# Substitutions in a minibinder against a putative general stress protein

Target sequence: MTDGLLKHRLEKLRDFISEHKLAVIATVEPHYCLPQAAVVGFSIGKHFELYFGTSVYTRKYINIQKNPRVAFVIGWTKGKTVQYEGEAVELTAEEILEYKKNALGDVPSIAKYIHDEEMVFYKVRPKMIKYSDLSVDPWEVFELERFSY

Starting binder sequence: SDPLMDEFKDILDDFMANPGEESRKEALAKLDDLDKRTDSKELKFFIKFAKAYLKLGLSIAVFINQFMN

Here is the predicted structure of the unmutated complex.
Amino acid sequence: MTDGLLKHRLEKLRDFISEHKLAVIATVEPHYCLPQAAVVGFSIGKHFELYFGTSVYTRKYINIQKNPRVAFVIGWTKGKTVQYEGEAVELTAEEILEYKKNALGDVPSIAKYIHDEEMVFYKVRPKMIKYSDLSVDPWEVFELERFSY
Amino acid sequence: SDPLMDEFKDILDDFMANPGEESRKEALAKLDDLDKRTDSKELKFFIKFAKAYLKLGLSIAVFINQFMN
């Protein structure tokens, strides 16, 4: 794949992902390796990382502690979707502070009301992202494993 | 399994069944009362977040999925 084609695809991917505030996250239950899914709010970072928060009381928190591999579905209307696979890493206190400064939309405004003791924030590093647009002929489908050029 | 946690879930179910300004005000009032009646750190956290979602007009279903499940 040429760097020009990669750049074009990364720009399209960022534009599509940025249109969405919610995603479905899939995590692995650690005892029986069961897939479990939930809706989360998220934001996308400069290097296609995803940022999201949850609580220590959720199944996804417990699952990620044992297996950091996660998947997301982003978008599911108008024949378009993203399938995102990655690895979750808990944010440090310094990273949380920066995240709150930079992503003070819906989720960060709520975090202003809540002490961080029960909150956990994650950065997801992408391993593979698949884009599908079935609204065009021929269908546009591509997978990316590289997120810089 | 806390009976007060069940009451919390009932408050949210009642709101989601008939969402609107009146049911939002009723839910907020019931959550304030419930907060006074529990010492559970977990339930107090859920009450605080649910109130924030209600006040901001955000989806209670998303709150439940993201922070309770």

The target is a putative stress protein (general stress protein 26), or possibly one domain of it, from candidate-phyla bacteria. Its site combines a hydrophobic patch around Ile110, Tyr113 and Met119, strand segments at Ala38–Gly41 and Gly53–Ser55, and loops carrying Tyr57, Asp106 and the acidic stretch Asp116–Glu118. The 69-residue binder meets this surface mainly through helices 3 and 4.

All structures and binding effects described here are computed, not measured. Each variant is built on the running best and compared with it, and every substitution is in the binder.

## The hydrophobic patch

The first variant combines Phe49→Val with Ala52→Trp and is predicted to bind more tightly than the starting design. Ala52 touches only target Tyr113, whereas the broad tryptophan ring covers Ile110, Tyr113 and Ile114. Val49 keeps target Ile110 and trades Met119 for Ile114, while binder Lys48 gains contact with target Asp116. The smaller valine may make room for the tryptophan, although their contributions cannot be separated. Both are carried forward.

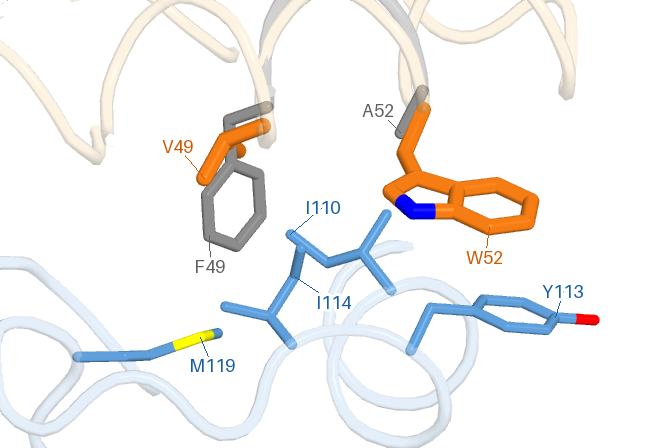
Phe49→Val and Ala52→Trp beside target Ile110, Tyr113, Ile114 and Met119, with old side chains in gray, new ones in orange and target residues in blue. Throughout, dashed lines are the polar contacts of just the one model drawn; the discussion ignores those that don't recur across predictions.

With Glu42→Phe and Phe67→Asp, the binder is predicted to bind far more weakly. No reliable bound arrangement emerges, so the new contacts are unknown. Glu42 lies against target Tyr57, and Phe67 against Gly53, Thr54, Ile110 and Met119. Putting a charge into the largely nonpolar surroundings of position 67 is the likelier cause, but is not tested alone.

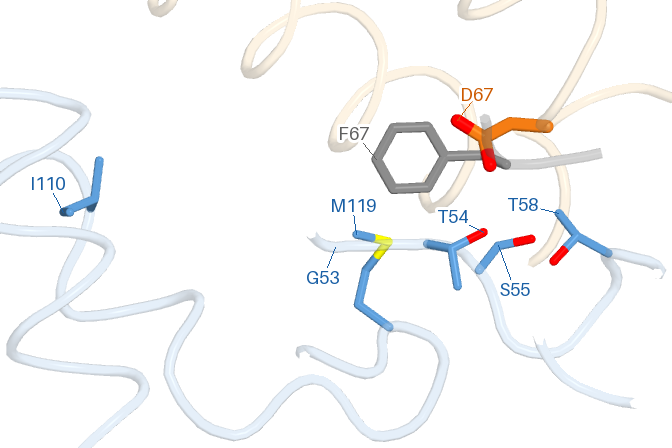
Phe67→Asp among target Gly53, Thr54, Ser55, Ile110 and Met119.

Tyr53→Ser together with Phe67→His also gives much weaker predicted binding. Ser53 only grazes target Ile110, against which the tyrosine rests. His67 retains the backbone hydrogen bond to target Ser55 but loses Gly53 and Ile110. Both replacements are smaller and more polar, and probably leave the patch poorly covered.

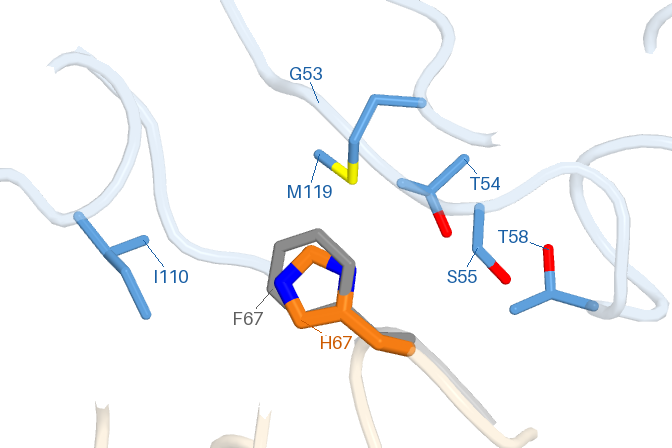
Phe67→His among target Gly53, Thr54, Ser55, Ile110 and Met119.

## The strands and the Asp106 loop

The variant carrying Leu56→Val and Gln66→Thr is predicted to bind about as tightly as the running best. Gln66 hydrogen-bonds to the backbone of target Gly41 and Gly53; the shorter threonine bonds to that of Val39 instead and still lies against Val40. Val56 loses the leucine's faint contact with the target. The exchange of hydrogen bonds appears roughly even, and the variant is not kept.

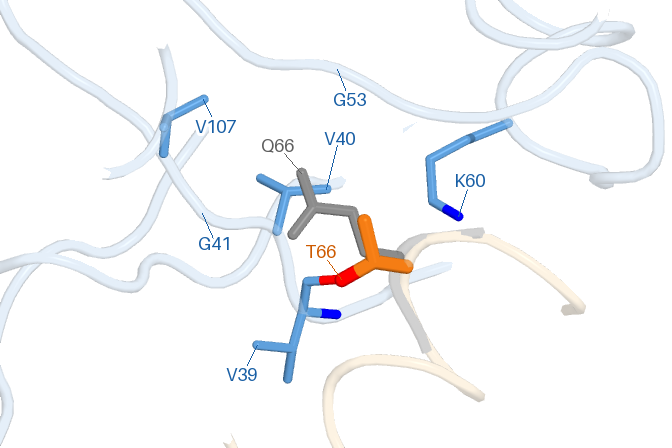
Gln66→Thr near target Val39, Val40, Gly41 and Gly53.

Pairing Leu56→Arg with Gln66→Thr yields a design predicted to bind more tightly. Thr66 behaves as before, while Arg56 forms a salt bridge with target Asp106. Because this variant differs from the previous one only at position 56, the advantage points to arginine, whose long, positive side chain can reach the acidic loop. This becomes the running best.

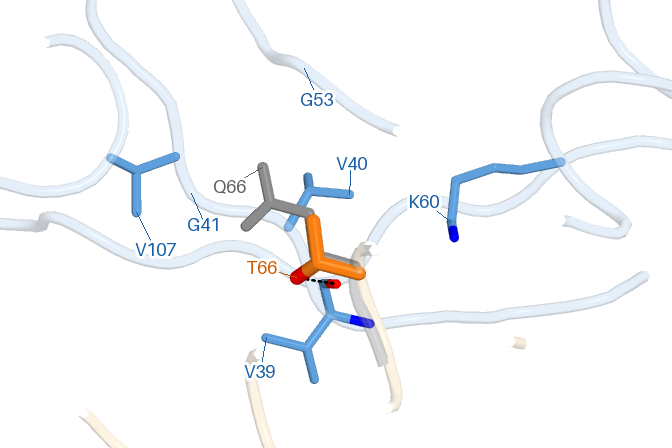
Gln66→Thr, from the Arg56 variant, near target Val39, Val40, Gly41 and Gly53.

## The flanks of the hydrophobic patch

Val49→Trp with Met68→Gly is predicted to bind far more weakly. Trp49 gains packing on target Ile110 and Tyr113 and a hydrogen bond to Asp116, but binder Trp52 loses Ile110 and Lys48 loses Asp116, which suggests crowding. Position 68 hardly meets the target with either residue, though a flexible glycine could loosen helix 4.

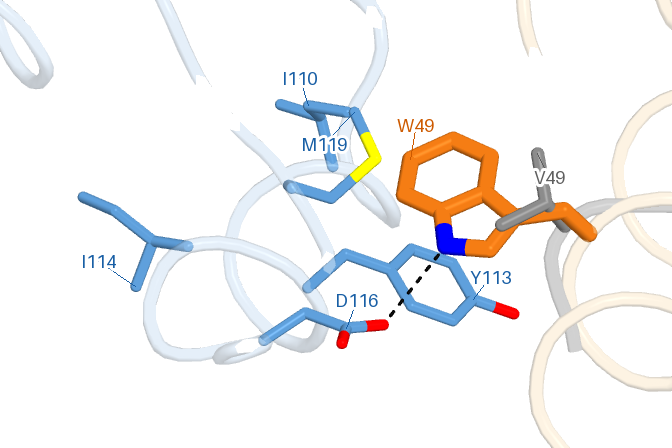
Val49→Trp beside target Ile110, Tyr113 and Asp116.

Predicted binding is also much weaker for Tyr53→Phe with Val62→Gly. Phe53 sits more firmly on target Ile110 than the tyrosine does. Glycine, however, gives up the valine's contacts with target Leu22 and Val39, and binder Asn65 loses its hydrogen bond to the Val39 backbone. Removing the side chain probably leaves a gap and unsettles helix 4.

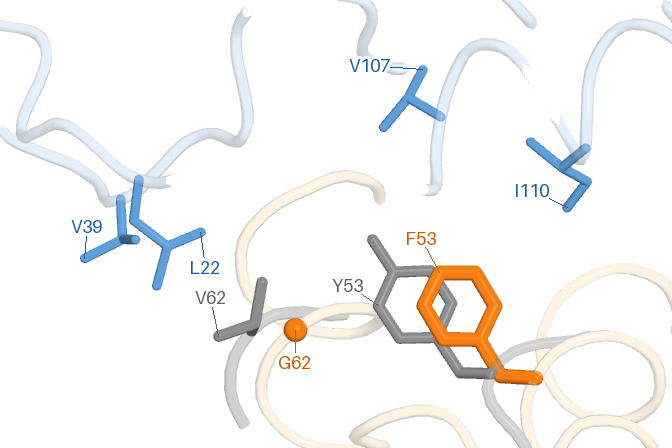
Val62→Gly and Tyr53→Phe with target Leu22, Val39, Val107 and Ile110.

The combination of Glu42→Lys and Tyr53→Phe is predicted to bind more tightly. Lacking the tyrosine hydroxyl, Phe53 settles against nonpolar target Val107, which binder Phe67 now contacts too. Lys42 lies on target Tyr57 as the glutamate does, and its positive charge may better suit the nearby acidic loop. Neither substitution is isolated, but the result implicates Gly62 in the preceding loss. Both join the running best.

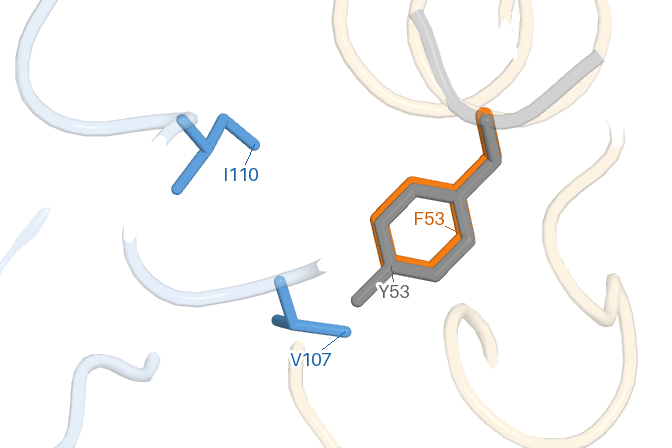
Tyr53→Phe beside target Val107 and Ile110.

Asp33→Glu with Val62→Ile leaves predicted binding essentially unchanged. Position 33, in helix 2, has no lasting contact with the target. In the running best Val62 rests on target Leu22; the longer isoleucine also reaches Val39, while binder Phe67 loses packing on target Ser55.

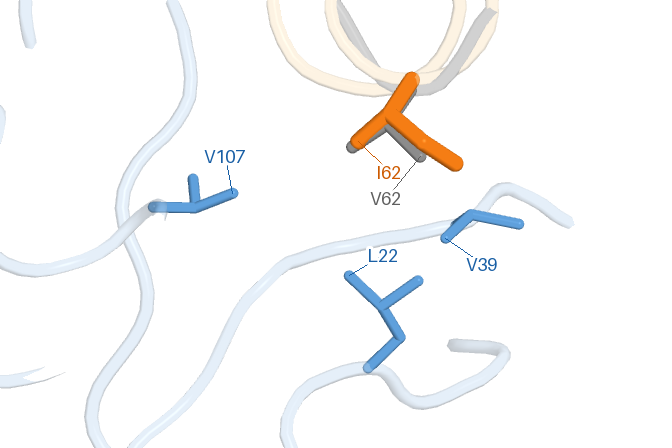
Val62→Ile near target Leu22, Val39 and Val107.

When Val62→Ile accompanies Met68→Val, the design is again predicted to bind about equally well. Ile62 makes the same contacts, and Val68, like methionine, only brushes target Tyr57 and Thr58. A new salt bridge from binder Lys41 to target Glu118 brings no evident benefit.

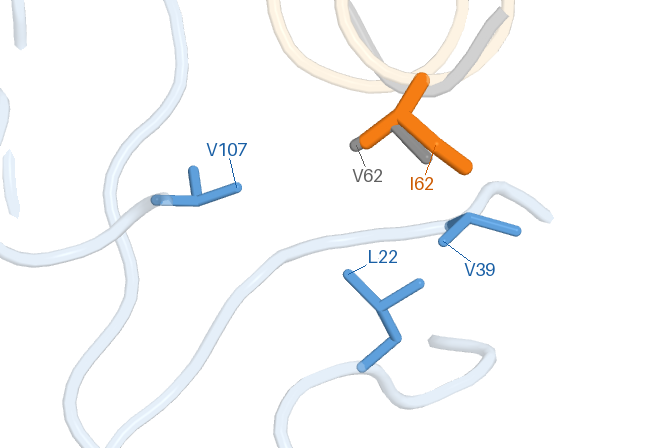
Val62→Ile, from the Val68 variant, near target Leu22, Val39 and Val107.

Asp10→Ser with Val62→Ile likewise makes no clear difference to predicted binding. Position 10 lies in helix 1, outside the interface, and Ile62 again spans target Leu22 and Val39. Valine and isoleucine thus appear interchangeable here, and none of the Ile62 variants is retained.

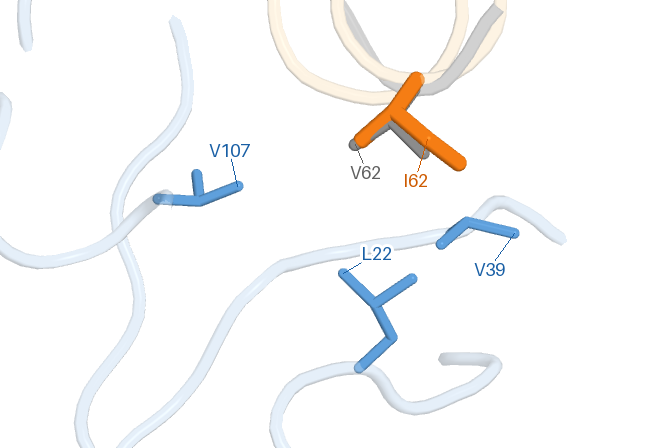
Val62→Ile, from the Ser10 variant, near target Leu22, Val39 and Val107.

## Polar contacts and the rim

The variant with Arg56→Phe and Thr66→Ile is predicted to bind far more weakly. Isoleucine still lies against target Val40 but has no hydroxyl to bond with the Val39 backbone. Phe56 makes no stable target contact and removes a positive charge. Arg56 itself only skims target Tyr113 in the current running best, so its salt bridge seems intermittent. Binder residues 49, 52 and 53 also lose hydrophobic contacts, and either substitution could be responsible.

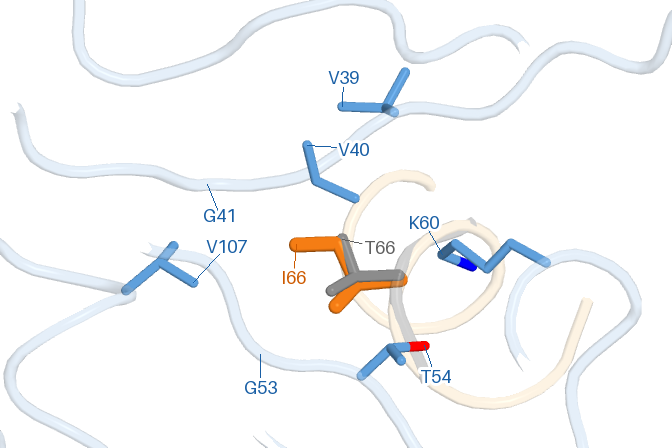
Thr66→Ile near target Val39, Val40, Thr54 and Lys60.

Lys48→Tyr with Val49→Tyr lowers predicted binding sharply. The salt bridge from Lys48 to target Asp116 disappears, and Tyr48 lies against target Lys112 and His115 instead. Tyr49 exchanges target Ile114 for Met119. The lost charge pairing and added bulk plausibly disturb the fit against the acidic loop.

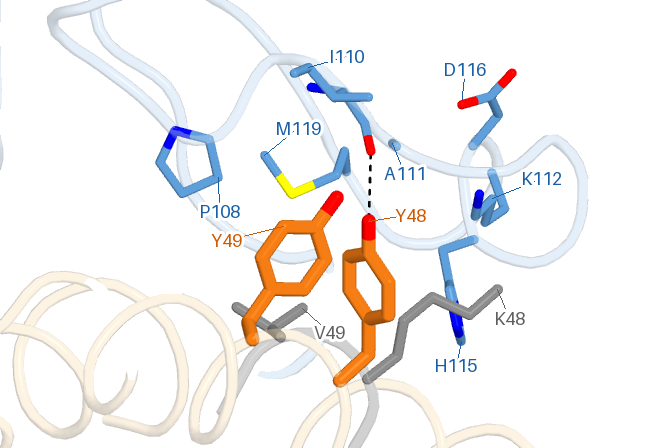
Lys48→Tyr and Val49→Tyr with target Lys112, His115, Asp116 and Met119.

With Lys42→Gly and Phe53→His, the design is predicted to bind more weakly. Gly42 keeps only marginal contact with target Tyr57, and the more polar His53 leaves target Val107 and scarcely meets Ile110. Both changes reduce packing, and glycine may also destabilize helix 3.

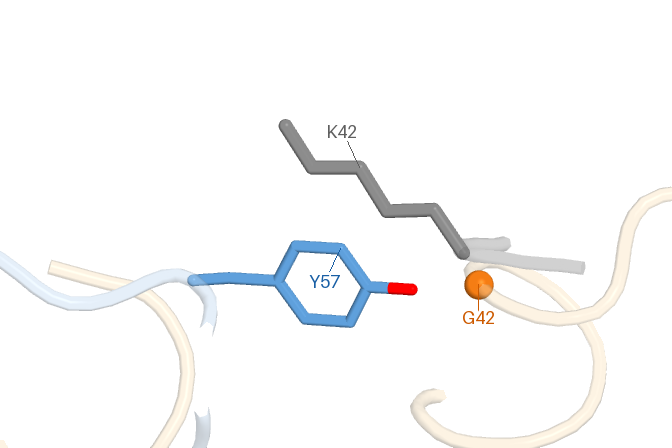
Lys42→Gly beside target Tyr57.

Val49→Phe combined with Leu58→Glu is predicted to bind much more weakly. The restored phenylalanine adds target Ile110 and Met119 to its contacts, but binder Phe53 and Phe67 lose target Val107. Glu58 places a negative charge beside target Asp106, where leucine packs without repulsion. Charge conflict, crowding or both probably outweigh the added contacts, which include the returning Arg56 salt bridge.

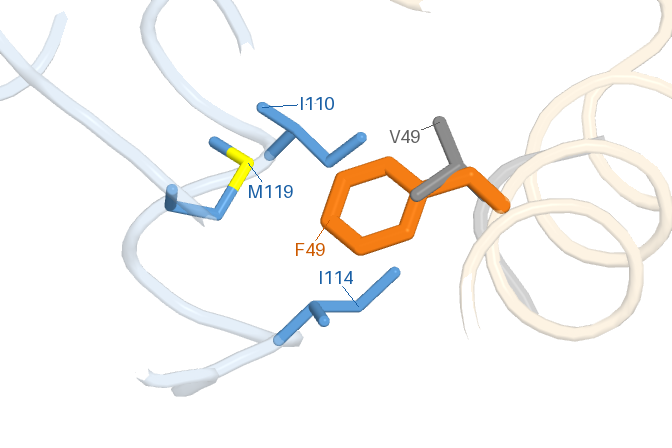
Val49→Phe beside target Ile110, Ile114 and Met119.

Lys42→Arg with Phe45→Tyr gives far weaker predicted binding. Arg42 still rests on target Tyr57, and Tyr45 retains the phenylalanine's contacts with target Ser55, Tyr57, Asp116, Glu118 and Met119. Only the packing of binder Phe67 on target Ser55 is lost, so the contacts do not explain a drop this large. A poorly accommodated tyrosine hydroxyl is one possibility.

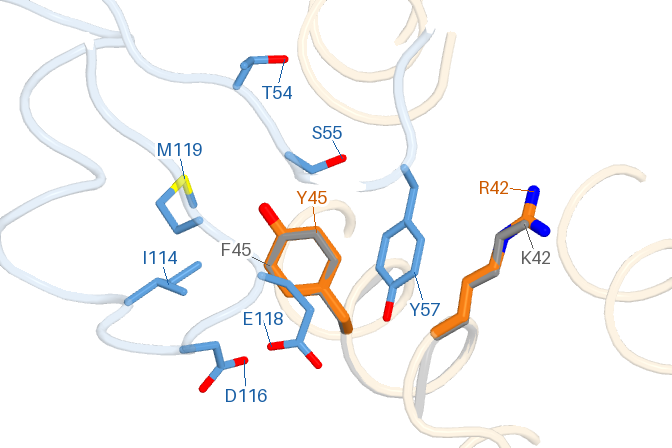
Phe45→Tyr and Lys42→Arg with target Ser55, Tyr57, Asp116, Glu118 and Met119.

## The complete interface

The overall best design carries Glu42→Lys, Phe49→Val, Ala52→Trp, Tyr53→Phe, Leu56→Arg and Gln66→Thr. It is predicted to bind far more tightly than the starting design, with a confidently modelled interface.

Final binder sequence: SDPLMDEFKDILDDFMANPGEESRKEALAKLDDLDKRTDSKKLKFFIKVAKWFLKRGLSIAVFINTFMN

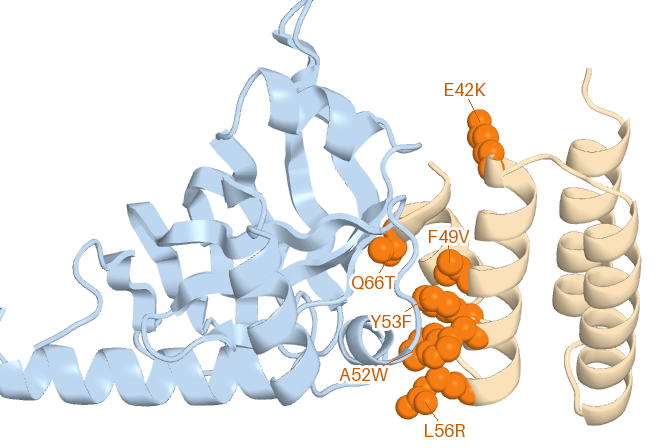
The final complex, with the target in pale blue, the binder in pale orange and side chains that differ from the start as orange spheres.

The predictions favor broad nonpolar coverage of the target's hydrophobic patch: Trp52 over Ile110, Tyr113 and Ile114, Phe53 on Val107, and Phe45 and Phe67 against Ser55 and Met119. Among these rings, compact Val49 appears preferable to another aromatic residue. At the target's strands, they favor valine or isoleucine at binder position 62, and side chains at 65 and 66, here asparagine and threonine, that can hydrogen-bond to exposed backbone. At the acidic rim, they favor positive residues: Lys41 and Lys48 pair with target Glu117 and Asp116, Lys42 lies on Tyr57, and Arg56 can reach Asp106.

The predictions disfavor polar replacements at binder positions 53 and 67, glycine at 62, a negative charge at 58, and loss of the polar side chains at 48 and 66. Because every variant changes two residues, these preferences are inferences rather than isolated effects.